# Mutating a nanobody against a Hydroidolina glutaredoxin domain-containing protein

The target was a glutaredoxin domain-containing protein from Hydroidolina, possibly just one domain of it.

Target sequence: MGNTLTNTSTSSTHIDEKINTNCIVVYSTTVCGFCTKAKRLMDEMGLQYSVVEIDRLSPSEGGVVSRSLTEKTNMRTVPQIFINGNLIGGYSELIALQRTGNLLRRVAECDVNCSK

Starting nanobody, numbered sequentially along the chain: QVQLVESGGGLVQTGGSLRLSCAASGRTSSLAFMGWFRQAPGKEREFVSSIYWKGGIQFYANSVKGRFTISRDNAKNTVYLQMNSLKAEDTAVYYCAAMTTVRGALTSKSTYAYWGQGTQVTVSS

Folding the sequences together gives this model.
Amino acid sequence: MGNTLTNTSTSSTHIDEKINTNCIVVYSTTVCGFCTKAKRLMDEMGLQYSVVEIDRLSPSEGGVVSRSLTEKTNMRTVPQIFINGNLIGGYSELIALQRTGNLLRRVAECDVNCSK
Amino acid sequence: QVQLVESGGGLVQTGGSLRLSCAASGRTSSLAFMGWFRQAPGKEREFVSSIYWKGGIQFYANSVKGRFTISRDNAKNTVYLQMNSLKAEDTAVYYCAAMTTVRGALTSKSTYAYWGQGTQVTVSS
Repeated sequence: MGNTLTNTSTSSTHIDEKINTNCIVVYSTTVCGFCTKAKRLMDEMGLQYSVVEIDRLSPSEGGVVSRSLTEKTNMRTVPQIFINGNLIGGYSELIALQRTGNLLRRVAECDVNCSK
Repeated sequence: QVQLVESGGGLVQTGGSLRLSCAASGRTSSLAFMGWFRQAPGKEREFVSSIYWKGGIQFYANSVKGRFTISRDNAKNTVYLQMNSLKAEDTAVYYCAAMTTVRGALTSKSTYAYWGQGTQVTVSS
């Protein structure tokens, strides 16, 4: 009873901590084409982002992160991109925001970087 | 390295207009944002306006929206601040600022790595 709930809670707490202390967070795998495209777009725009490469975690840690992400976001795929603590979605949503200028507007409002 | 040189400050009457310029030199190909902060005597340096260098999207402090307009000329590596309907509270030293990496809030001075020496704007009645 406690271990499964504790593991999910602990991993969800780490996700919440990361997205609330970094303006842009990308949950990714190193072999994902859309993850590469998302990172490339942000690099070209000069945006700093934090990346969690789920396939670089241990199998048990990666499984817990994947389950916690799915519980939090209802998404099973990567990339999952957070800006200012809020999920924007995957690559399709990122590029749509970029095309309308709304990506930079969300980044401009970030206030998550300054707690310490 | 990026060097920033402001110009266009001066004395103007309330209700008047003034245009500030900031020319960038050095490694300007990597610029992400350029903009303006101001500092009145006894106050902290505060955000005024910023523009995305590669796409032209503009940002303004609430206190200047509708009165100030930021623009850019990429060919001259220059950003402009057109200040209309000037008020006494606009009196300040205006600083040009720039960043090459967006790592935090656009309104925070700590996000901007490069700064000019400032140009005085004085609004008198």

Nothing here rests on binding measurements, and every structure and outcome is a prediction.

## 1. Mutant Y52F

Tyr52, in the binder's CDR2, lay against Leu104 on a target helix. Y52F, which removed only its hydroxyl, was predicted to be very harmful, and the mutant had no reliable binding pose. Phenylalanine can pack against leucine much as tyrosine does, so the packing alone did not explain the loss. The hydroxyl presumably had a role of its own.

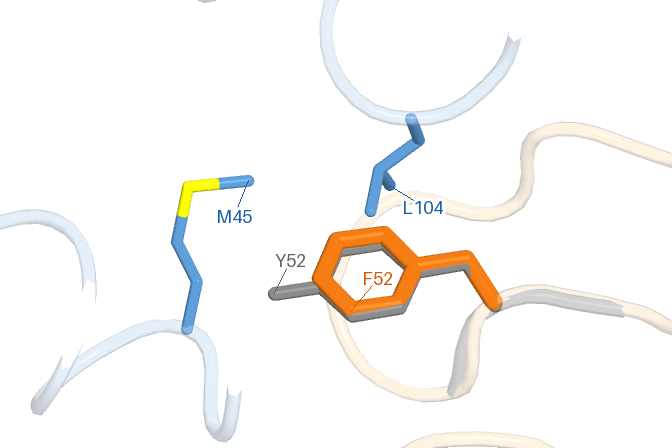
Y52F laid onto the earlier design's pose near target Met45 and Leu104, with the old side chain gray, the new one orange and target residues blue. These views use one predicted model apiece and draw its polar contacts as dashes; the text follows the consensus of the predictions, so the two can differ.

## 2. Mutant G55Q

G55Q added a polar side chain at the binder's Gly55, a CDR2 residue with no lasting target contact. The mutant came out behind the starting design in the prediction, and its placement was uncertain. Glycine allows backbone angles that other residues find costly, so it may have helped shape the loop.

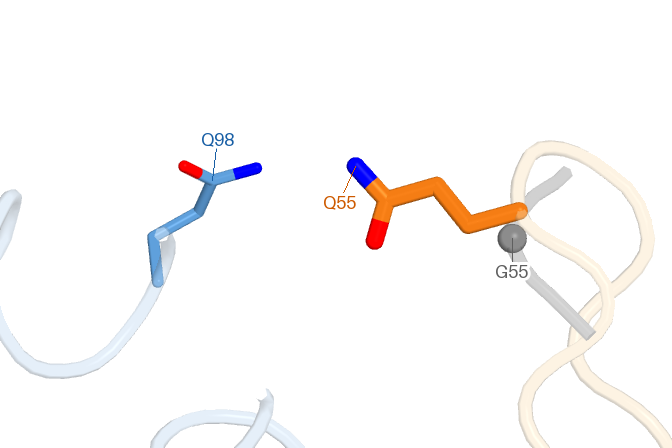
G55Q with target Gln98.

## 3. Mutant Y52F, Q58P

This mutant combined Y52F, at the contact with target Leu104, with Q58P, at a CDR2 glutamine that only grazed target Arg105. The pair fell far behind in the prediction, without a dependable pose. Y52F had done as much alone, so the proline's effect could not be judged.

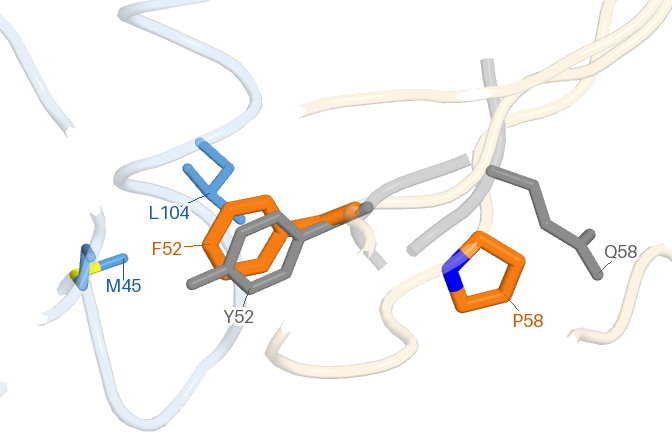
Y52F and Q58P with target Met45 and Leu104.

## 4. Mutant F59Y

The binder's Phe59, in CDR2, rested on the target helix across Leu104, Arg105 and Ala108. Adding a hydroxyl through F59Y was predicted to be harmful and left the binding geometry in doubt. On this largely nonpolar patch, the hydroxyl may have lacked room or a hydrogen-bond partner.

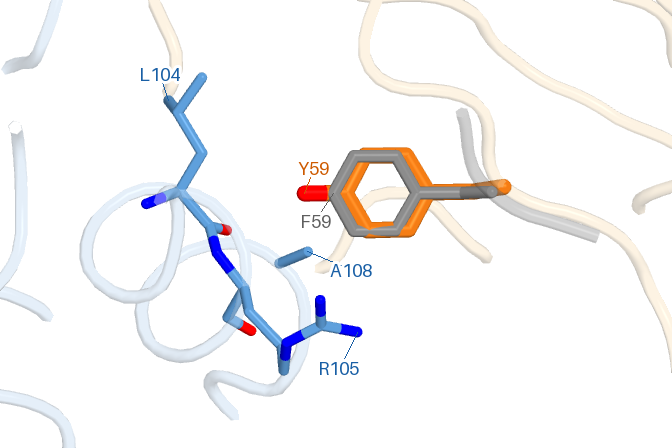
F59Y with target Leu104, Arg105 and Ala108.

## 5. Mutant I57L, G104Y

I57L reshaped a CDR2 side chain that packed against target Gly101 and Leu104. G104Y put a large ring on the binder's Gly104, a CDR3 residue with no consistent contact. Together they came out behind in the prediction, and no clear pose emerged. Altered branching or a crowded CDR3 could each have been responsible.

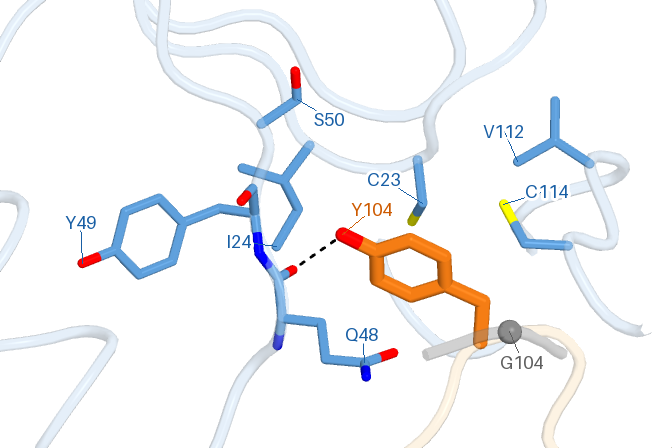
G104Y with target Cys23, Ile24, Gln48, Tyr49, Ser50, Val112 and Cys114.

## 6. Mutant S108R

The binder's Ser108, in CDR3, made no regular contact with the target. S108R was predicted to be helpful, and this mutant became the running best.

The arginine hydrogen-bonded to the backbone of target Asn113 and packed against Cys114. The binder's Leu106 also gained a backbone-to-backbone hydrogen bond with target Ala108. Arginine's length probably let it reach a loop near the target's C-terminus that serine could not, steadying this stretch of CDR3.

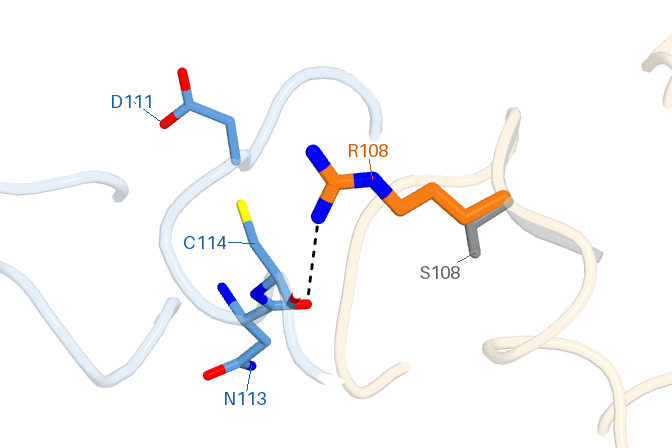
S108R with target Asp111, Asn113 and Cys114.

## 7. Mutant Y52D

Y52D replaced the binder's ring beside target Leu104 with a short, negatively charged side chain. The prediction put it far behind the running best, with no trustworthy pose. Aspartate probably offered too little nonpolar surface for the leucine, and it could not reach as far as the tyrosine hydroxyl.

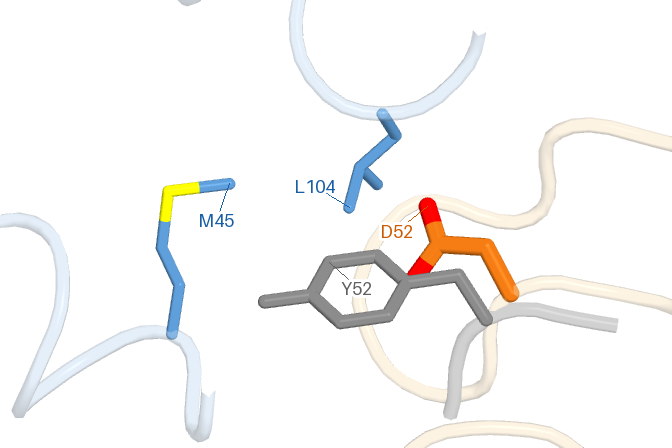
Y52D with target Met45 and Leu104.

## 8. Mutant Y52P, A105I

Y52P again altered the binder's contact with target Leu104, while A105I enlarged a CDR3 alanine that brushed target Ala108 and Cys110. The combination was predicted to be very harmful and could not be placed with confidence. Losing the tyrosine may have been enough, given the earlier mutants, so little was learned about the isoleucine.

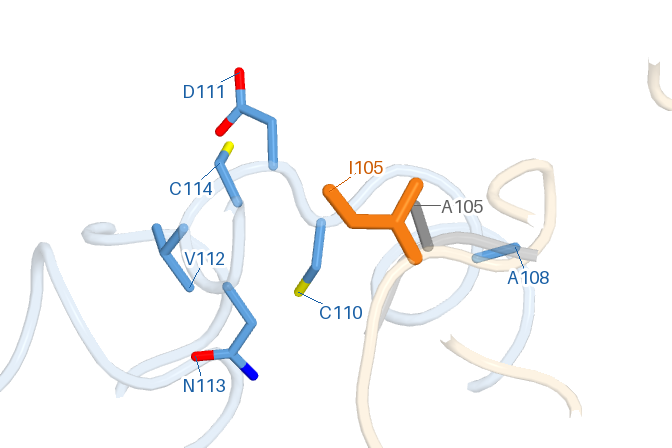
A105I laid onto the earlier design's pose, with target Ala108, Cys110, Asp111, Val112, Asn113 and Cys114.

## 9. Mutant F33G

Phe33, in the binder's CDR1, was another ring packed against target Leu104. With that side chain removed by F33G, the mutant came out far behind in the prediction and lacked a well-defined pose. Glycine likely left a gap in the aromatic cluster around the leucine, and it may also have loosened the loop.

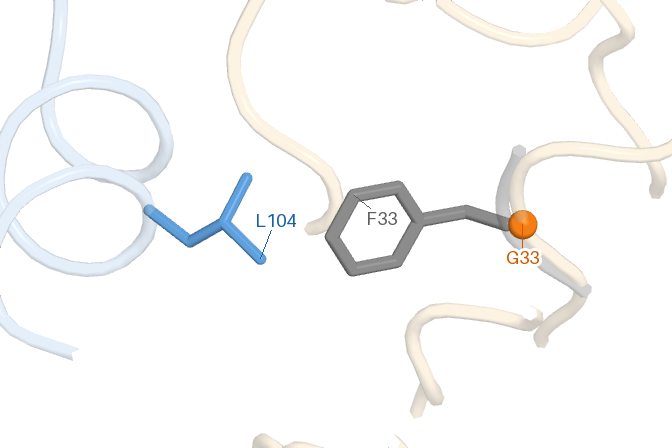
F33G laid onto the earlier design's pose, with target Leu104.

## 10. Mutant T101L, R103T

T101L and R103T changed two CDR3 residues that both packed against target Gln48. The backbone of the binder's Arg103 also hydrogen-bonded to target Asn113. This pair came out ahead in the prediction and was carried forward with S108R as the running best.

Leu101 kept the Gln48 contact and added one with target Leu47, while Thr103 preserved both of the arginine's interactions. The new leucine-to-leucine packing was a plausible source of the gain, but neither mutation was tried alone.

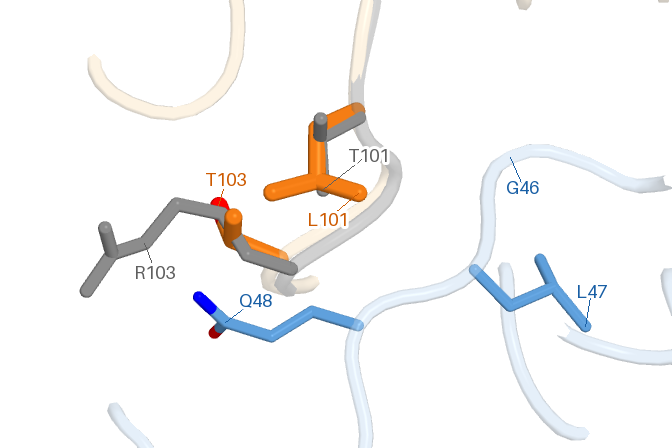
T101L and R103T with target Gly46, Leu47 and Gln48.

## 11. Mutant I57H, R108D

By now the binder's Ile57 only skimmed target Gly101 and Leu104, and its Arg108 lay against target Cys114. Making I57H and R108D together was predicted to be very harmful, and no convincing pose remained. Aspartate gave up the arginine's reach and might have been repelled by target Asp111. Histidine may also have suited the nonpolar patch poorly, so the cause stayed open.

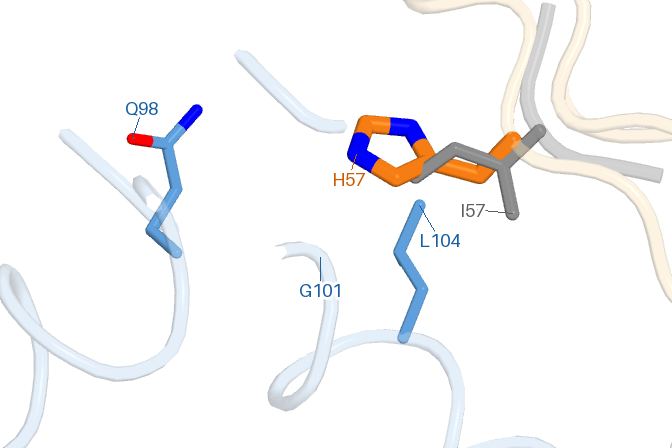
I57H with target Gln98, Gly101 and Leu104.

## 12. Mutant Y52M

In the running best, the binder's Tyr52 packed against target Leu104 and also hydrogen-bonded to the backbone of target Met45. Y52M substituted a flexible, nonpolar chain. It landed far behind in the prediction, its pose unresolved. Like phenylalanine, aspartate and proline, methionine lacked the combination of a flat ring and a polar tip, which this site seemed to need.

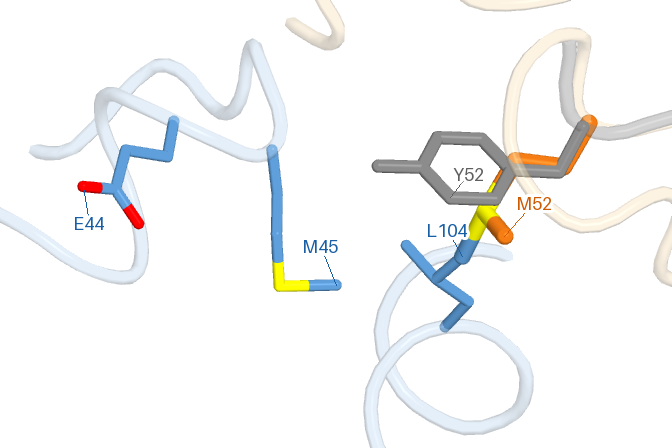
Y52M with target Glu44, Met45 and Leu104.

## 13. Mutant G104P

The binder's Gly104 now lightly touched target Val107 and Cys110. G104P was predicted to be very harmful, yielding no reliable pose. Proline restricts the backbone and removes its amide hydrogen. Both this and the earlier tyrosine-containing mutant were consistent with a tight stretch of CDR3 that needed a small, flexible residue.

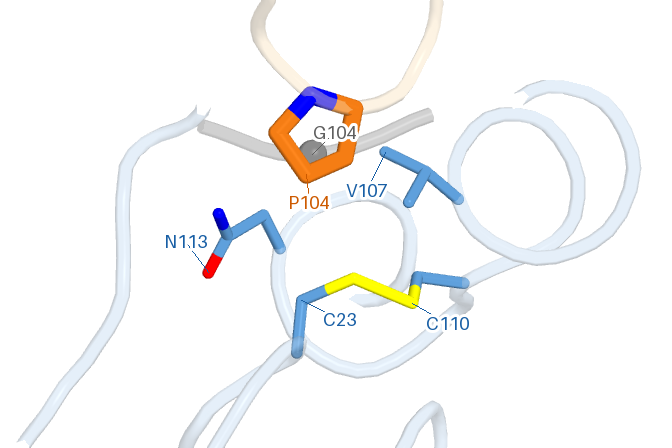
G104P with target Cys23, Val107, Cys110 and Asn113.

## 14. Mutant V102Y

Val102, in the binder's CDR3, formed backbone-to-backbone hydrogen bonds with target Gly46 and Gln48 and packed against Leu47. V102Y made it much larger, and the mutant came out far behind in the prediction.

The tyrosine kept those interactions, added packing against target Val107 and hydrogen-bonded to the backbone of Ala108. The binder's Gly104 and Thr107 also gained hydrogen bonds with target Asp111. However, its Phe33 and Phe59 both lost target Leu104, and its Ala105 lost a backbone hydrogen bond with target Cys110. The ring seemed to have levered the binder away from Leu104, at a cost the new contacts did not repay.

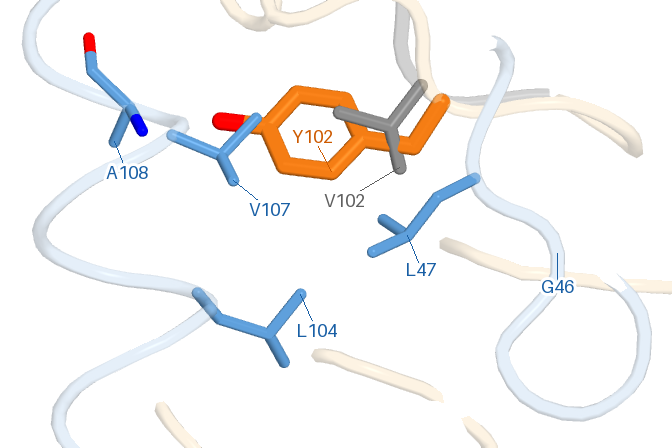
V102Y with target Gly46, Leu47, Leu104, Val107 and Ala108.

## 15. Mutant K54Y

Lys54, in the binder's CDR2, hydrogen-bonded to the backbone of target Glu44. K54Y was predicted to be very harmful, and the tyrosine found no stable contact. Glu44 sits near the end of a helix, where exposed carbonyls suit a positive hydrogen-bond donor. A rigid, neutral ring probably could not take over that role.

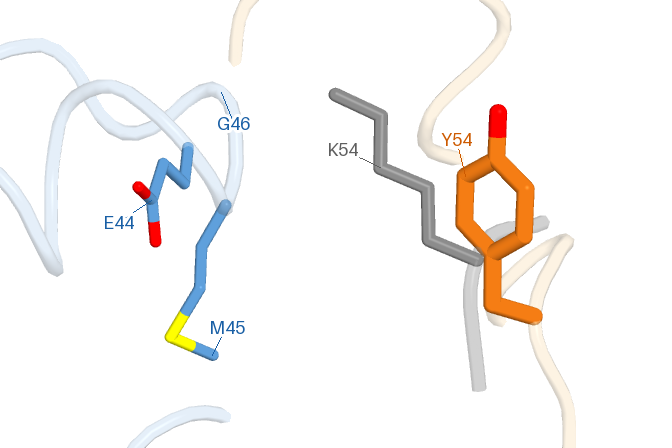
K54Y with target Glu44, Met45 and Gly46.

## 16. Mutant V102Q

V102Q placed a longer, polar side chain at the binder position that paired with the backbone of target Gly46 and Gln48 and packed on Leu47. In the prediction it came out far behind, with no settled pose. Taken with V102Y, this suggested a snug, nonpolar site. Valine's preference for an extended backbone may also have supported the pairing.

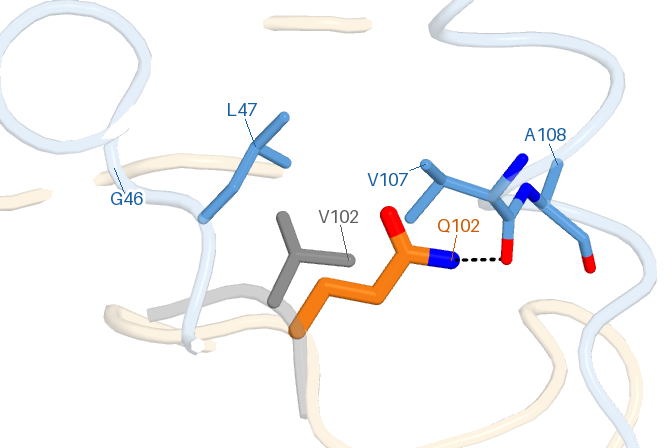
V102Q with target Gly46, Leu47, Val107 and Ala108.

## 17. Mutant A32V

Ala32, in the binder's CDR1, just reached target Gly46. A32V was predicted to be helpful and joined the running best.

The valine packed against Gly46, probably filling space over a backbone left exposed by glycine's lack of a side chain. The binder's Tyr52 meanwhile lost its hydrogen bond to target Met45, so that bond alone was unlikely to explain why tyrosine had been so hard to replace.

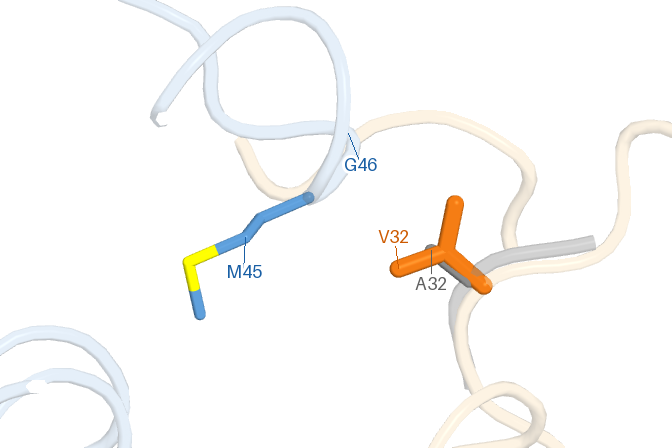
A32V with target Met45 and Gly46.

## 18. Mutant G55Q

G55Q was made again, now on the running best, where the binder's Gly55 still had no steady contact. It was predicted to be harmful and was not kept. The glutamine made only a glancing contact with target Gln98, and the binder's Leu101 lost its packing against target Leu47. A change in CDR2 shape may have shifted the whole binder slightly.

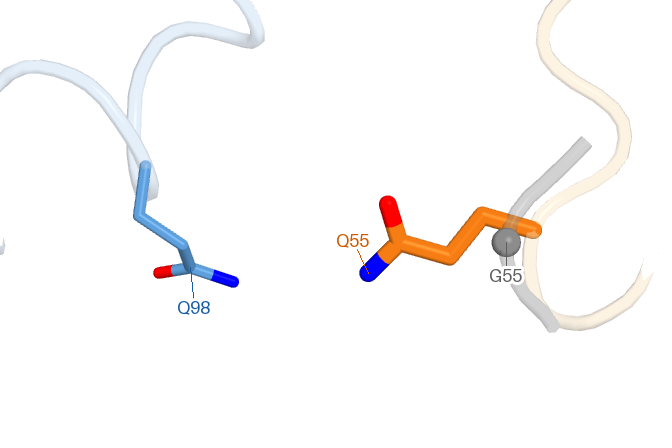
G55Q with target Gln98.

## The final design

The best design overall was mutant 17, carrying A32V, T101L, R103T and S108R. It came out far ahead of the starting nanobody in the prediction, with a confidently modelled interface.

Final sequence: QVQLVESGGGLVQTGGSLRLSCAASGRTSSLVFMGWFRQAPGKEREFVSSIYWKGGIQFYANSVKGRFTISRDNAKNTVYLQMNSLKAEDTAVYYCAAMTLVTGALTRKSTYAYWGQGTQVTVSS

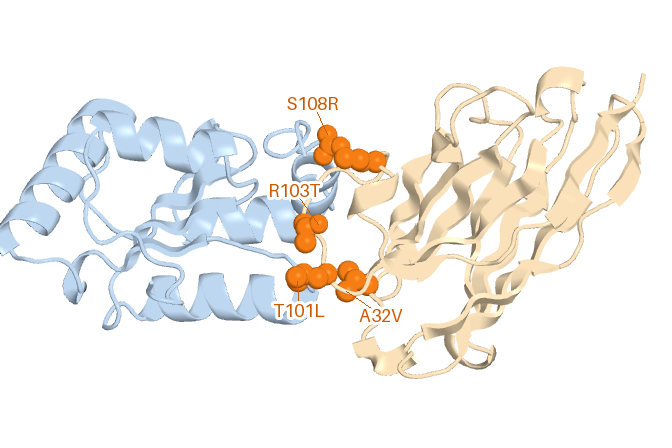
The final complex, with the target pale blue, the binder pale orange and the side chains that differ from the start as orange spheres.

## What this target wants from a binder

The predictions favored aromatic packing around target Leu104, supplied by the binder's Phe33, Tyr52 and Phe59. These positions were exacting, since removing the hydroxyl at 52 or adding one at 59 was predicted to be harmful.

Along the target's Gly46 to Gln48 loop, they favored backbone pairing and modest nonpolar side chains. The binder's Val102 provided the pairing, Val32 covered Gly46, and Leu101 and Thr103, introduced together, packed alongside. Nearby, the binder's Lys54 supplied a flexible donor for the backbone of target Glu44.

Toward the target's C-terminus, they favored backbone hydrogen bonds from the binder's Ala105 and Leu106 to target Cys110 and Ala108, respectively, and a long arginine at binder position 108 to reach Cys114.

The changes to avoid, by these predictions, were replacing the binder's Tyr52 or Lys54, stripping Phe33, putting a bulky or polar residue at 102, or giving up the glycines at 55 and 104. Extra contacts did not pay when they came at the expense of packing around target Leu104.